# A nanobody against a bacterial DNA polymerase beta subunit

A tyrosine sits on a helix of our target, offering its broad aromatic ring to a binding partner. Nearby lie leucines and a cluster of aspartates. The target is a bacterial DNA polymerase beta subunit, possibly just one domain of it, and the binder is a 125-residue nanobody.

Target sequence: MGAMAFQDVPMAVEISSTLPDNLALERFCRRHHIVRLSVFGSAAREEIQPQSDVDFLVEYEAGHRHSLVALQQMEDELSELCGGRKVDLVNPRYLNPRLRDRILAEARLQYAEG

Starting nanobody: QVQLVESGGGSVQAGGSLRLSCAASGRTFHLNAMAWFRQAPGKERENVAVINLYEDDTYYAESVKGRFTISRDNAKNTVYLQMNSLKPEDTAVYYCAAQHAGLPPSPEEEEYAYWGQGTQVTVSS

All structures and outcomes here come from computed predictions, and none is measured. Numbering runs sequentially along each chain and follows no antibody scheme. Every edit is to the binder, and each round is compared with the baseline, the best design so far.

## The binding loops around Phe40 and Tyr94

Round 1. If we change phenylalanine 29 to tryptophan and glutamate 111 to leucine, does the binder hold on any differently?

Result: Not really; the predicted hold is about the same, and the baseline stays. In CDR1, Phe29 rests on the target's Phe40, and tryptophan extends that contact to Asp55, Val90 and Leu95. In CDR3, Glu111 grazes the target's Leu68, whereas leucine lies against Ser67. Touching more surface brings no evident gain.

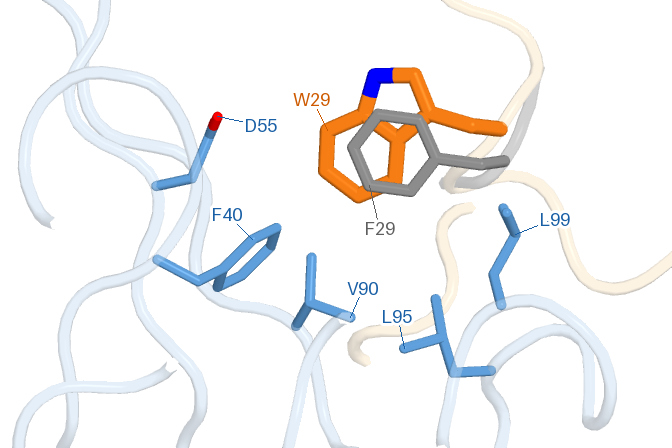
Phenylalanine 29 to tryptophan near Phe40, Val90 and Leu95, with the old side chain gray, the new one orange and target residues blue. Only one of the repeated predictions is pictured each time, with dashes for its possible hydrogen bonds; the text goes by what most predictions agree on, which may be fewer bonds.

Round 2. What would you anticipate from arginine 27 to aspartate, tyrosine 54 to threonine and histidine 100 to leucine?

Result: A steep decline in predicted binding, with no reliable placement of the binder. In the baseline, Arg27 of CDR1 forms salt bridges with the target's Asp55 and Asp88. Tyr54 of CDR2 covers the target's Leu95, Asn96 and Pro97, and His100 of CDR3 meets its Val90. Any of these replacements could be responsible.

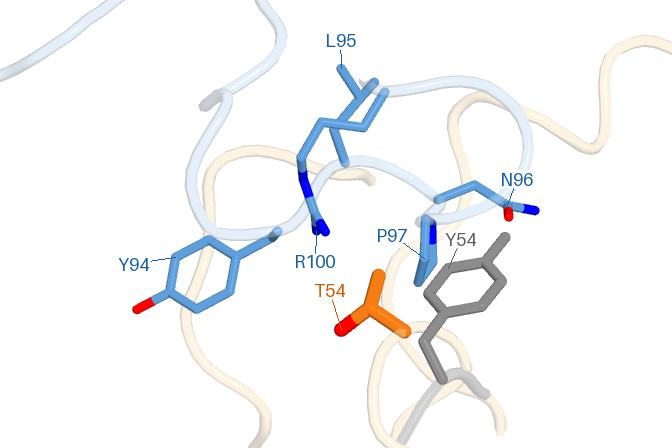
Tyrosine 54 to threonine beside the target's Leu95, Asn96 and Pro97.

Round 3. In what direction, if any, do glycine 102 to leucine, glutamate 110 to glutamine and tyrosine 112 to arginine move binding?

Result: Sharply downward in the prediction, and the pose becomes uncertain. Among these CDR3 residues, Glu110 and Tyr112 only brush the target's Leu68. Gly102 lies lightly against its Leu71, Leu89, Asn91 and Tyr94. Leucine may crowd that spot, although the edits cannot be separated.

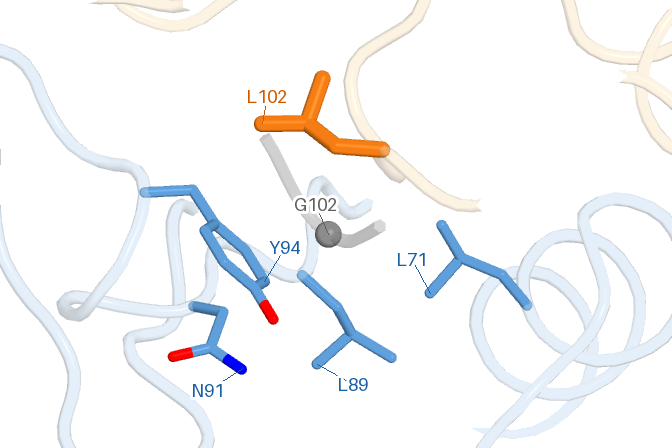
Glycine 102 to leucine, laid onto the earlier pose, among the target's Leu71, Leu89, Asn91 and Tyr94.

Round 4. Is binding impaired by phenylalanine 29 to serine?

Result: Not at all; predicted binding is enhanced, and this becomes the baseline. Serine gives up the target's Phe40 and just skims Leu95 and Leu99. The binder's His30 now leans on Phe40, losing its packing against Asp88. A ring at position 29 seems unnecessary, and removing it may let the neighbor settle better.

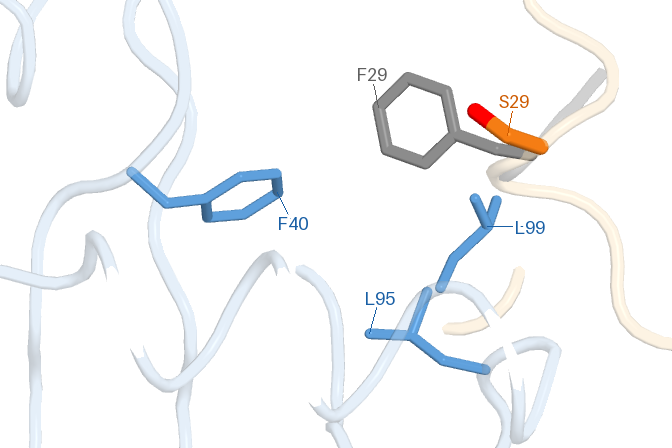
Phenylalanine 29 to serine near the target's Phe40, Leu95 and Leu99.

## CDR3 between Asp88 and Leu68

Round 5. Do histidine 100 to valine and glutamate 111 to aspartate disrupt association with the target?

Result: Yes, predicted association is severely disrupted, and no dependable pose emerges. In this baseline, His100 hydrogen-bonds to the target's Asp88 and lies against it and Val90. Glu111 merely skirts the target's His66, Ser67 and Leu68. Valine's side chain cannot make that hydrogen bond, so it is the likelier cause.

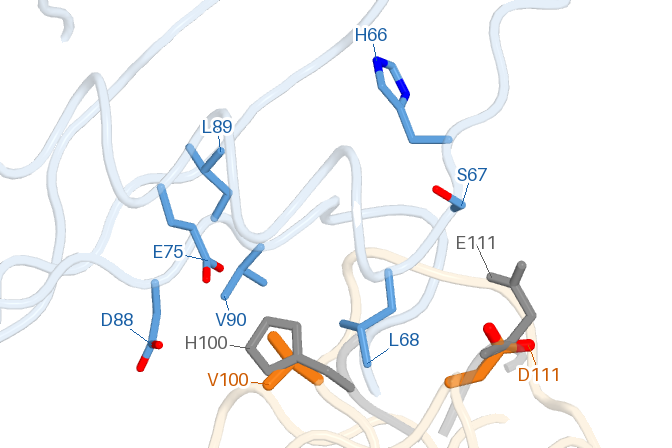
Histidine 100 to valine and glutamate 111 to aspartate, with the target's Asp88, Val90 and Leu68.

Round 6. Can you tell me whether glycine 102 to arginine compromises binding?

Result: Yes, predicted binding is compromised. Where glycine made only glancing contact, arginine presses on the target's Leu71 and forms a salt bridge with Glu75. Yet the binder's Tyr54 leaves the target's Pro97, and Ala113 leaves Leu68. Making room for the long side chain probably costs more than the salt bridge returns.

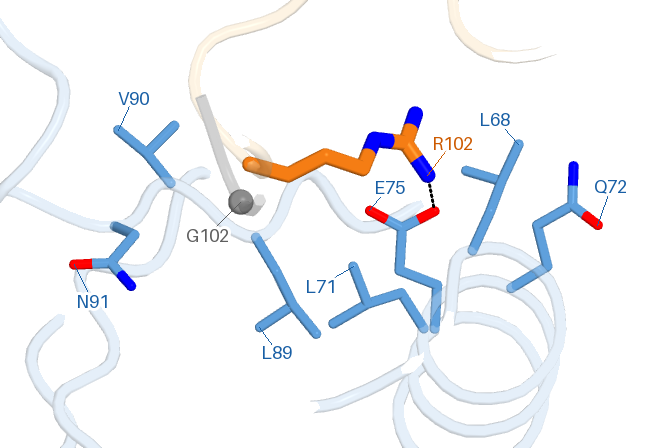
Glycine 102 to arginine near the target's Leu71 and Glu75.

Round 7. If we swap leucine 103 to phenylalanine, does the binder's hold change?

Result: Yes, it is predicted to lose much of its hold, and its placement is unresolved. Leu103 of CDR3 nestles against the target's His66, Ser67, Leu68 and Leu71. Phenylalanine is also hydrophobic, but larger and flatter, which suggests that shape matters here.

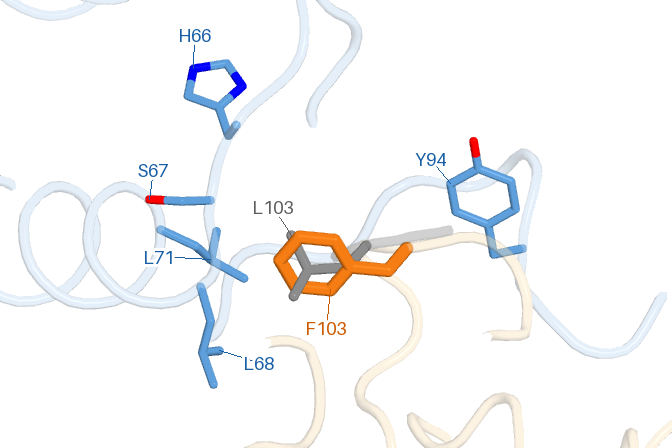
Leucine 103 to phenylalanine beside the target's His66, Ser67, Leu68 and Leu71.

Round 8. If you tried histidine 100 to leucine, alanine 101 to serine and glutamate 111 to arginine, what would you expect?

Result: A large predicted decline, without a trustworthy pose. Ala101 of CDR3 makes a backbone-to-backbone hydrogen bond with the target's Asn91 and sits against Tyr94, while Glu111 is peripheral. His100 and its bond to the target's Asp88 are removed again, so suspicion grows, though nothing isolates that edit.

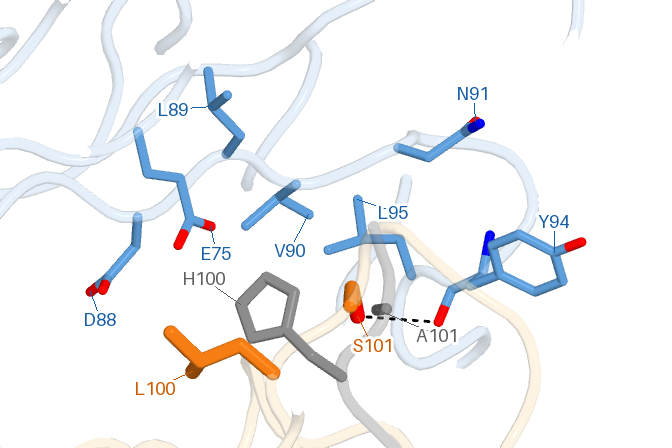
Alanine 101 to serine and histidine 100 to leucine near the target's Asp88, Val90, Asn91 and Tyr94.

Round 9. Which way, if either, do glutamate 111 to glutamine and alanine 113 to leucine move binding?

Result: Upward in the prediction, and both edits enter the baseline. Glutamate hardly engaged the target, but glutamine hydrogen-bonds to the backbone of its Leu68. At position 113, late in CDR3, leucine contacts that same Leu68, as alanine did. The neutral amide or the larger hydrophobic surface could explain the gain.

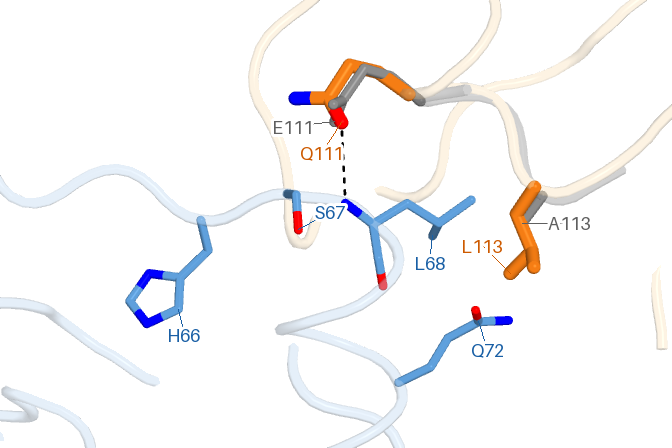
Glutamate 111 to glutamine and alanine 113 to leucine around the target's Ser67 and Leu68.

Round 10. Does leucine 103 to threonine impair binding?

Result: Yes, predicted binding is heavily impaired, and the binder has no settled position. Threonine is shorter and more polar, and probably cannot reproduce leucine's fit against the target's His66, Leu68 and Leu71. Both a larger and a smaller residue have now fared poorly here.

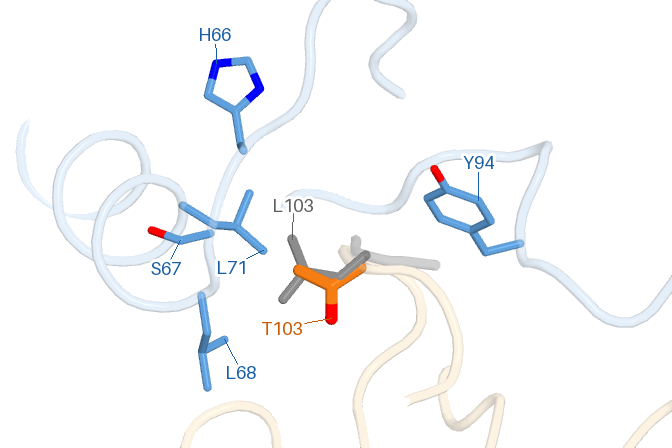
Leucine 103 to threonine beside the target's His66, Leu68 and Leu71.

Round 11. Is association disrupted by alanine 101 to valine, glycine 102 to proline and leucine 113 to lysine?

Result: Yes, greatly, according to a prediction that leaves the pose in doubt. Valine adds bulk where Ala101 meets the target's Asn91 and Tyr94, and proline restricts the backbone next door. Lysine puts a charge where Leu113 meets the target's Leu68. A distorted loop is plausible, but we cannot single out an edit.

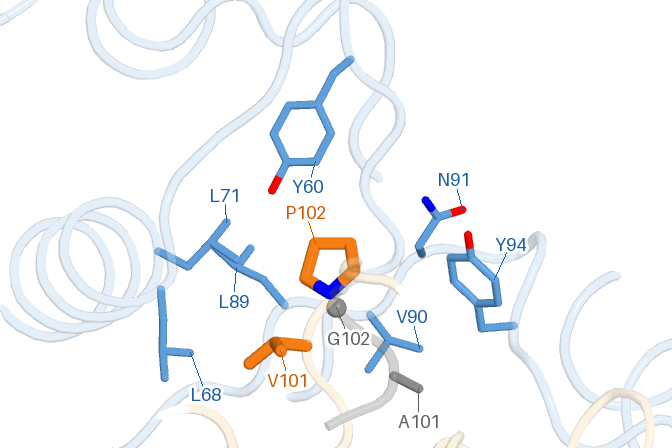
Glycine 102 to proline and alanine 101 to valine near the target's Leu71, Asn91 and Tyr94.

## The rim, from Ser67 to Pro97

Round 12. Would you say asparagine 32 to phenylalanine and glutamine 111 to aspartate compromise binding?

Result: Yes, predicted binding weakens. In CDR1, phenylalanine rests on the target's Tyr94 just as Asn32 does. Aspartate, shorter than glutamine and negatively charged, loses the hydrogen bond to the backbone of the target's Leu68. That loss may explain the decline, though the new ring could contribute.

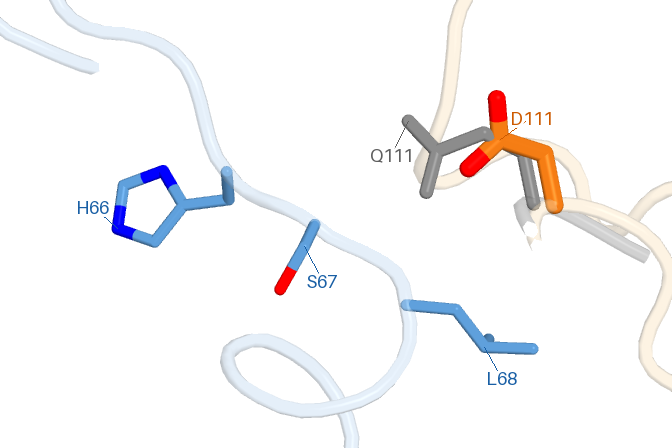
Glutamine 111 to aspartate beside the target's His66, Ser67 and Leu68.

Round 13. With tyrosine 54 to phenylalanine and alanine 101 to proline, does the binder hold on differently?

Result: Yes, its predicted hold loosens. Phe54 keeps tyrosine's contacts. Pro101 retains the backbone bond to the target's Asn91 but shifts from Tyr94 to Val90. The binder's His100 turns toward the target's Leu68, Leu71 and Glu75, and both it and His30 lose hydrogen bonds to Asp88. The binder's Gln111 loses its bond too. Proline may be reshaping CDR3.

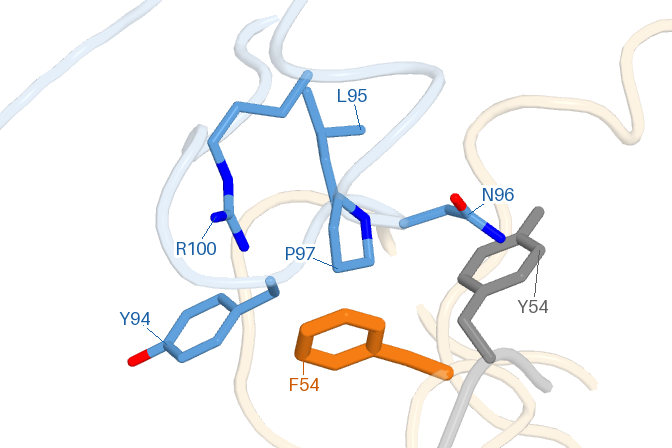
Tyrosine 54 to phenylalanine against the target's Leu95, Asn96 and Pro97.

Round 14. What outcome would you anticipate from aspartate 56 to proline, glutamine 99 to isoleucine and leucine 113 to lysine?

Result: A large predicted improvement, and all three edits join the baseline. Neither position 56 in CDR2 nor position 99 in CDR3 steadily touches the target, before or after. Lys113 keeps leucine's contact with the target's Leu68, and the binder's Gln111 adds a hydrogen bond to the backbone of the target's His66. These contacts hardly explain so large a gain. Better-supported loops, or a charge that suits the target's nearby Glu75, are possibilities.

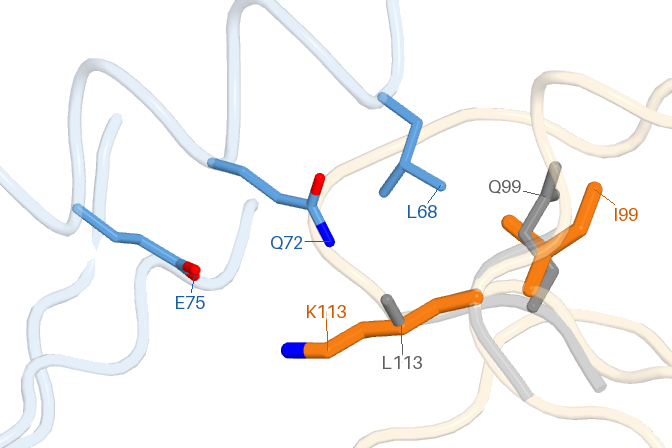
Leucine 113 to lysine and glutamine 99 to isoleucine, with the target's Leu68, Gln72 and Glu75.

Round 15. In what direction do tyrosine 54 to phenylalanine and tyrosine 112 to phenylalanine move binding?

Result: Neither; predicted binding stays about level, and we keep the baseline. Phe54 still covers the target's Leu95, Asn96 and Pro97, and Phe112 still only brushes Leu68. Elsewhere, the binder's Lys113 gains a salt bridge with the target's Glu75, while Gln111 loses its bond to His66. Both hydroxyls appear dispensable, which points toward proline as the trouble in round 13.

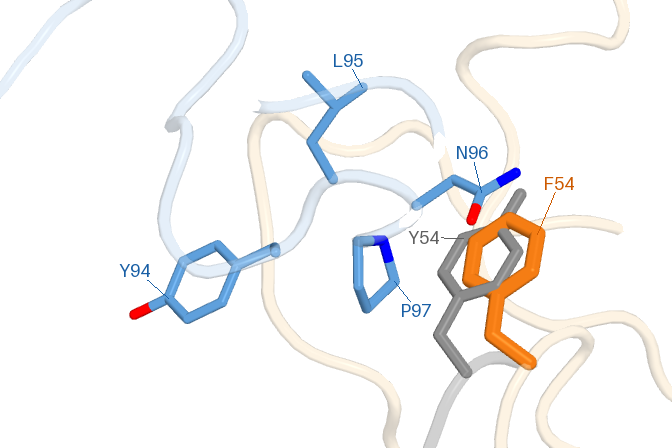
Tyrosine 54 to phenylalanine beside the target's Tyr94, Leu95, Asn96 and Pro97.

## The aspartate cluster and the surface around Leu71

Round 16. Is binding impaired by histidine 100 to leucine and lysine 113 to leucine?

Result: Yes, severely, in the prediction. Leu113 preserves contact with the target's Leu68, but Leu100 has no lasting contact where histidine engaged Asp88 and Val90. The binder's His30 also loses its hydrogen bond to the target's Asp88, and Gln111 its bond to His66. Leu113 served in an earlier baseline, so losing histidine is the more probable cause.

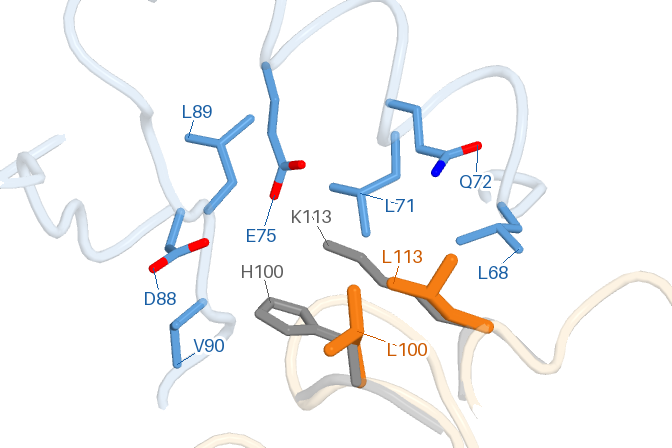
Histidine 100 to leucine and lysine 113 to leucine, with the target's Leu68, Glu75, Asp88 and Val90.

Round 17. Do tyrosine 54 to phenylalanine, leucine 103 to glutamate and glutamate 110 to glutamine disrupt association?

Result: Yes, predicted association falls a long way. Glu103 only grazes the target's His66, Ser67, Leu68 and Leu71, where leucine fitted closely. Phe54 slips off the target's Leu95, Gln110 remains peripheral, and the binder's Arg27 loses its salt bridge with Asp88. A charge facing the target's leucines is the likeliest problem.

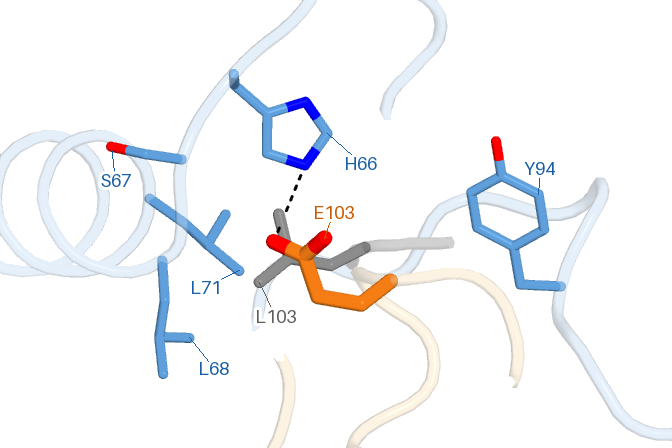
Leucine 103 to glutamate near the target's His66, Ser67, Leu68 and Leu71.

Round 18. Can you tell whether serine 29 to tyrosine, glycine 102 to histidine and glutamate 110 to aspartate compromise binding?

Result: Yes, predicted binding is weaker. Tyr29 settles on the target's Leu99, which serine only skimmed, and Asp110 stays marginal. His102 lodges against the target's Tyr60, Leu71 and Leu89, hydrogen-bonding to Tyr60 and the Leu89 backbone. Meanwhile, the binder's Tyr54 loses the target's Leu95 and Pro97. As with Arg102, added bulk may displace contacts elsewhere.

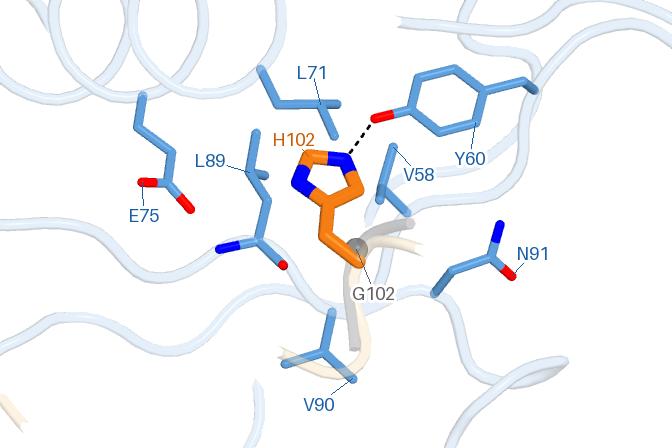
Glycine 102 to histidine among the target's Tyr60, Leu71 and Leu89.

Round 19. If we change arginine 27 to glutamate and glycine 102 to serine, is the hold any different?

Result: Not really; the prediction is much as before, and the baseline stands. Arg27's salt bridges with the target's Asp53, Asp55 and Asp88 disappear, leaving glutamate near the like charges of Asp53 and Asp88. Ser102 touches lightly, much as glycine does. The contacts do not explain this tolerance, but the salt bridges may matter less than they appear to.

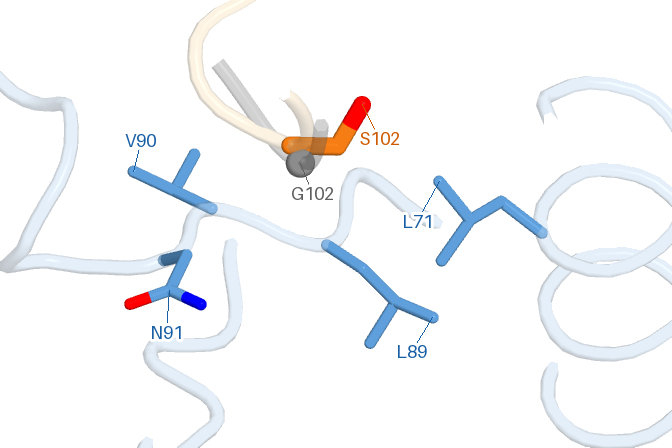
Glycine 102 to serine near the target's Leu71, Leu89 and Asn91.

## The whole interface

The best design comes from round 14, with a confidently modelled interface and far better predicted binding than the start. It carries Ser29, Pro56, Ile99, Gln111 and Lys113.

Final nanobody: QVQLVESGGGSVQAGGSLRLSCAASGRTSHLNAMAWFRQAPGKERENVAVINLYEPDTYYAESVKGRFTISRDNAKNTVYLQMNSLKPEDTAVYYCAAIHAGLPPSPEEEQYKYWGQGTQVTVSS

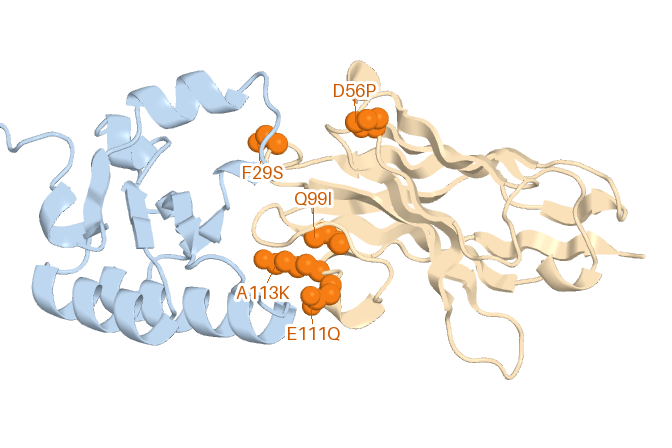
The final complex, with the target pale blue, the binder pale orange and side chains that differ from the start as orange spheres.

What does this target want from a binder? The predictions favor a closely fitted CDR3. Leu103 has the clearest support, facing the target's Leu68 and Leu71, where aromatic, short polar and acidic replacements all fare badly. His100 supplies a ring and a hydrogen bond at the target's Asp88 and Val90, and every design replacing it falls sharply, though always alongside other edits. Small residues are favored at binder positions 101 and 102, where the loop passes the target's Asn91 and Tyr94.

Around that core, the predictions favor a small residue at binder position 29, with His30 on the target's Phe40, and an aromatic ring at 54 over its Leu95 to Pro97. The binder's Asn32 and Pro104 flank the target's Tyr94. Glutamine at 111 reaches the target's backbone at His66 and Leu68, and Pro56, Ile99 and Lys113 are favored as a group. Arg27 complements the target's aspartates but appears replaceable.

The predictions argue against bulk at binder position 102, proline at 101 or 102, and aliphatic substitutes for His100, and they give no reason to keep an edit merely because it adds contacts.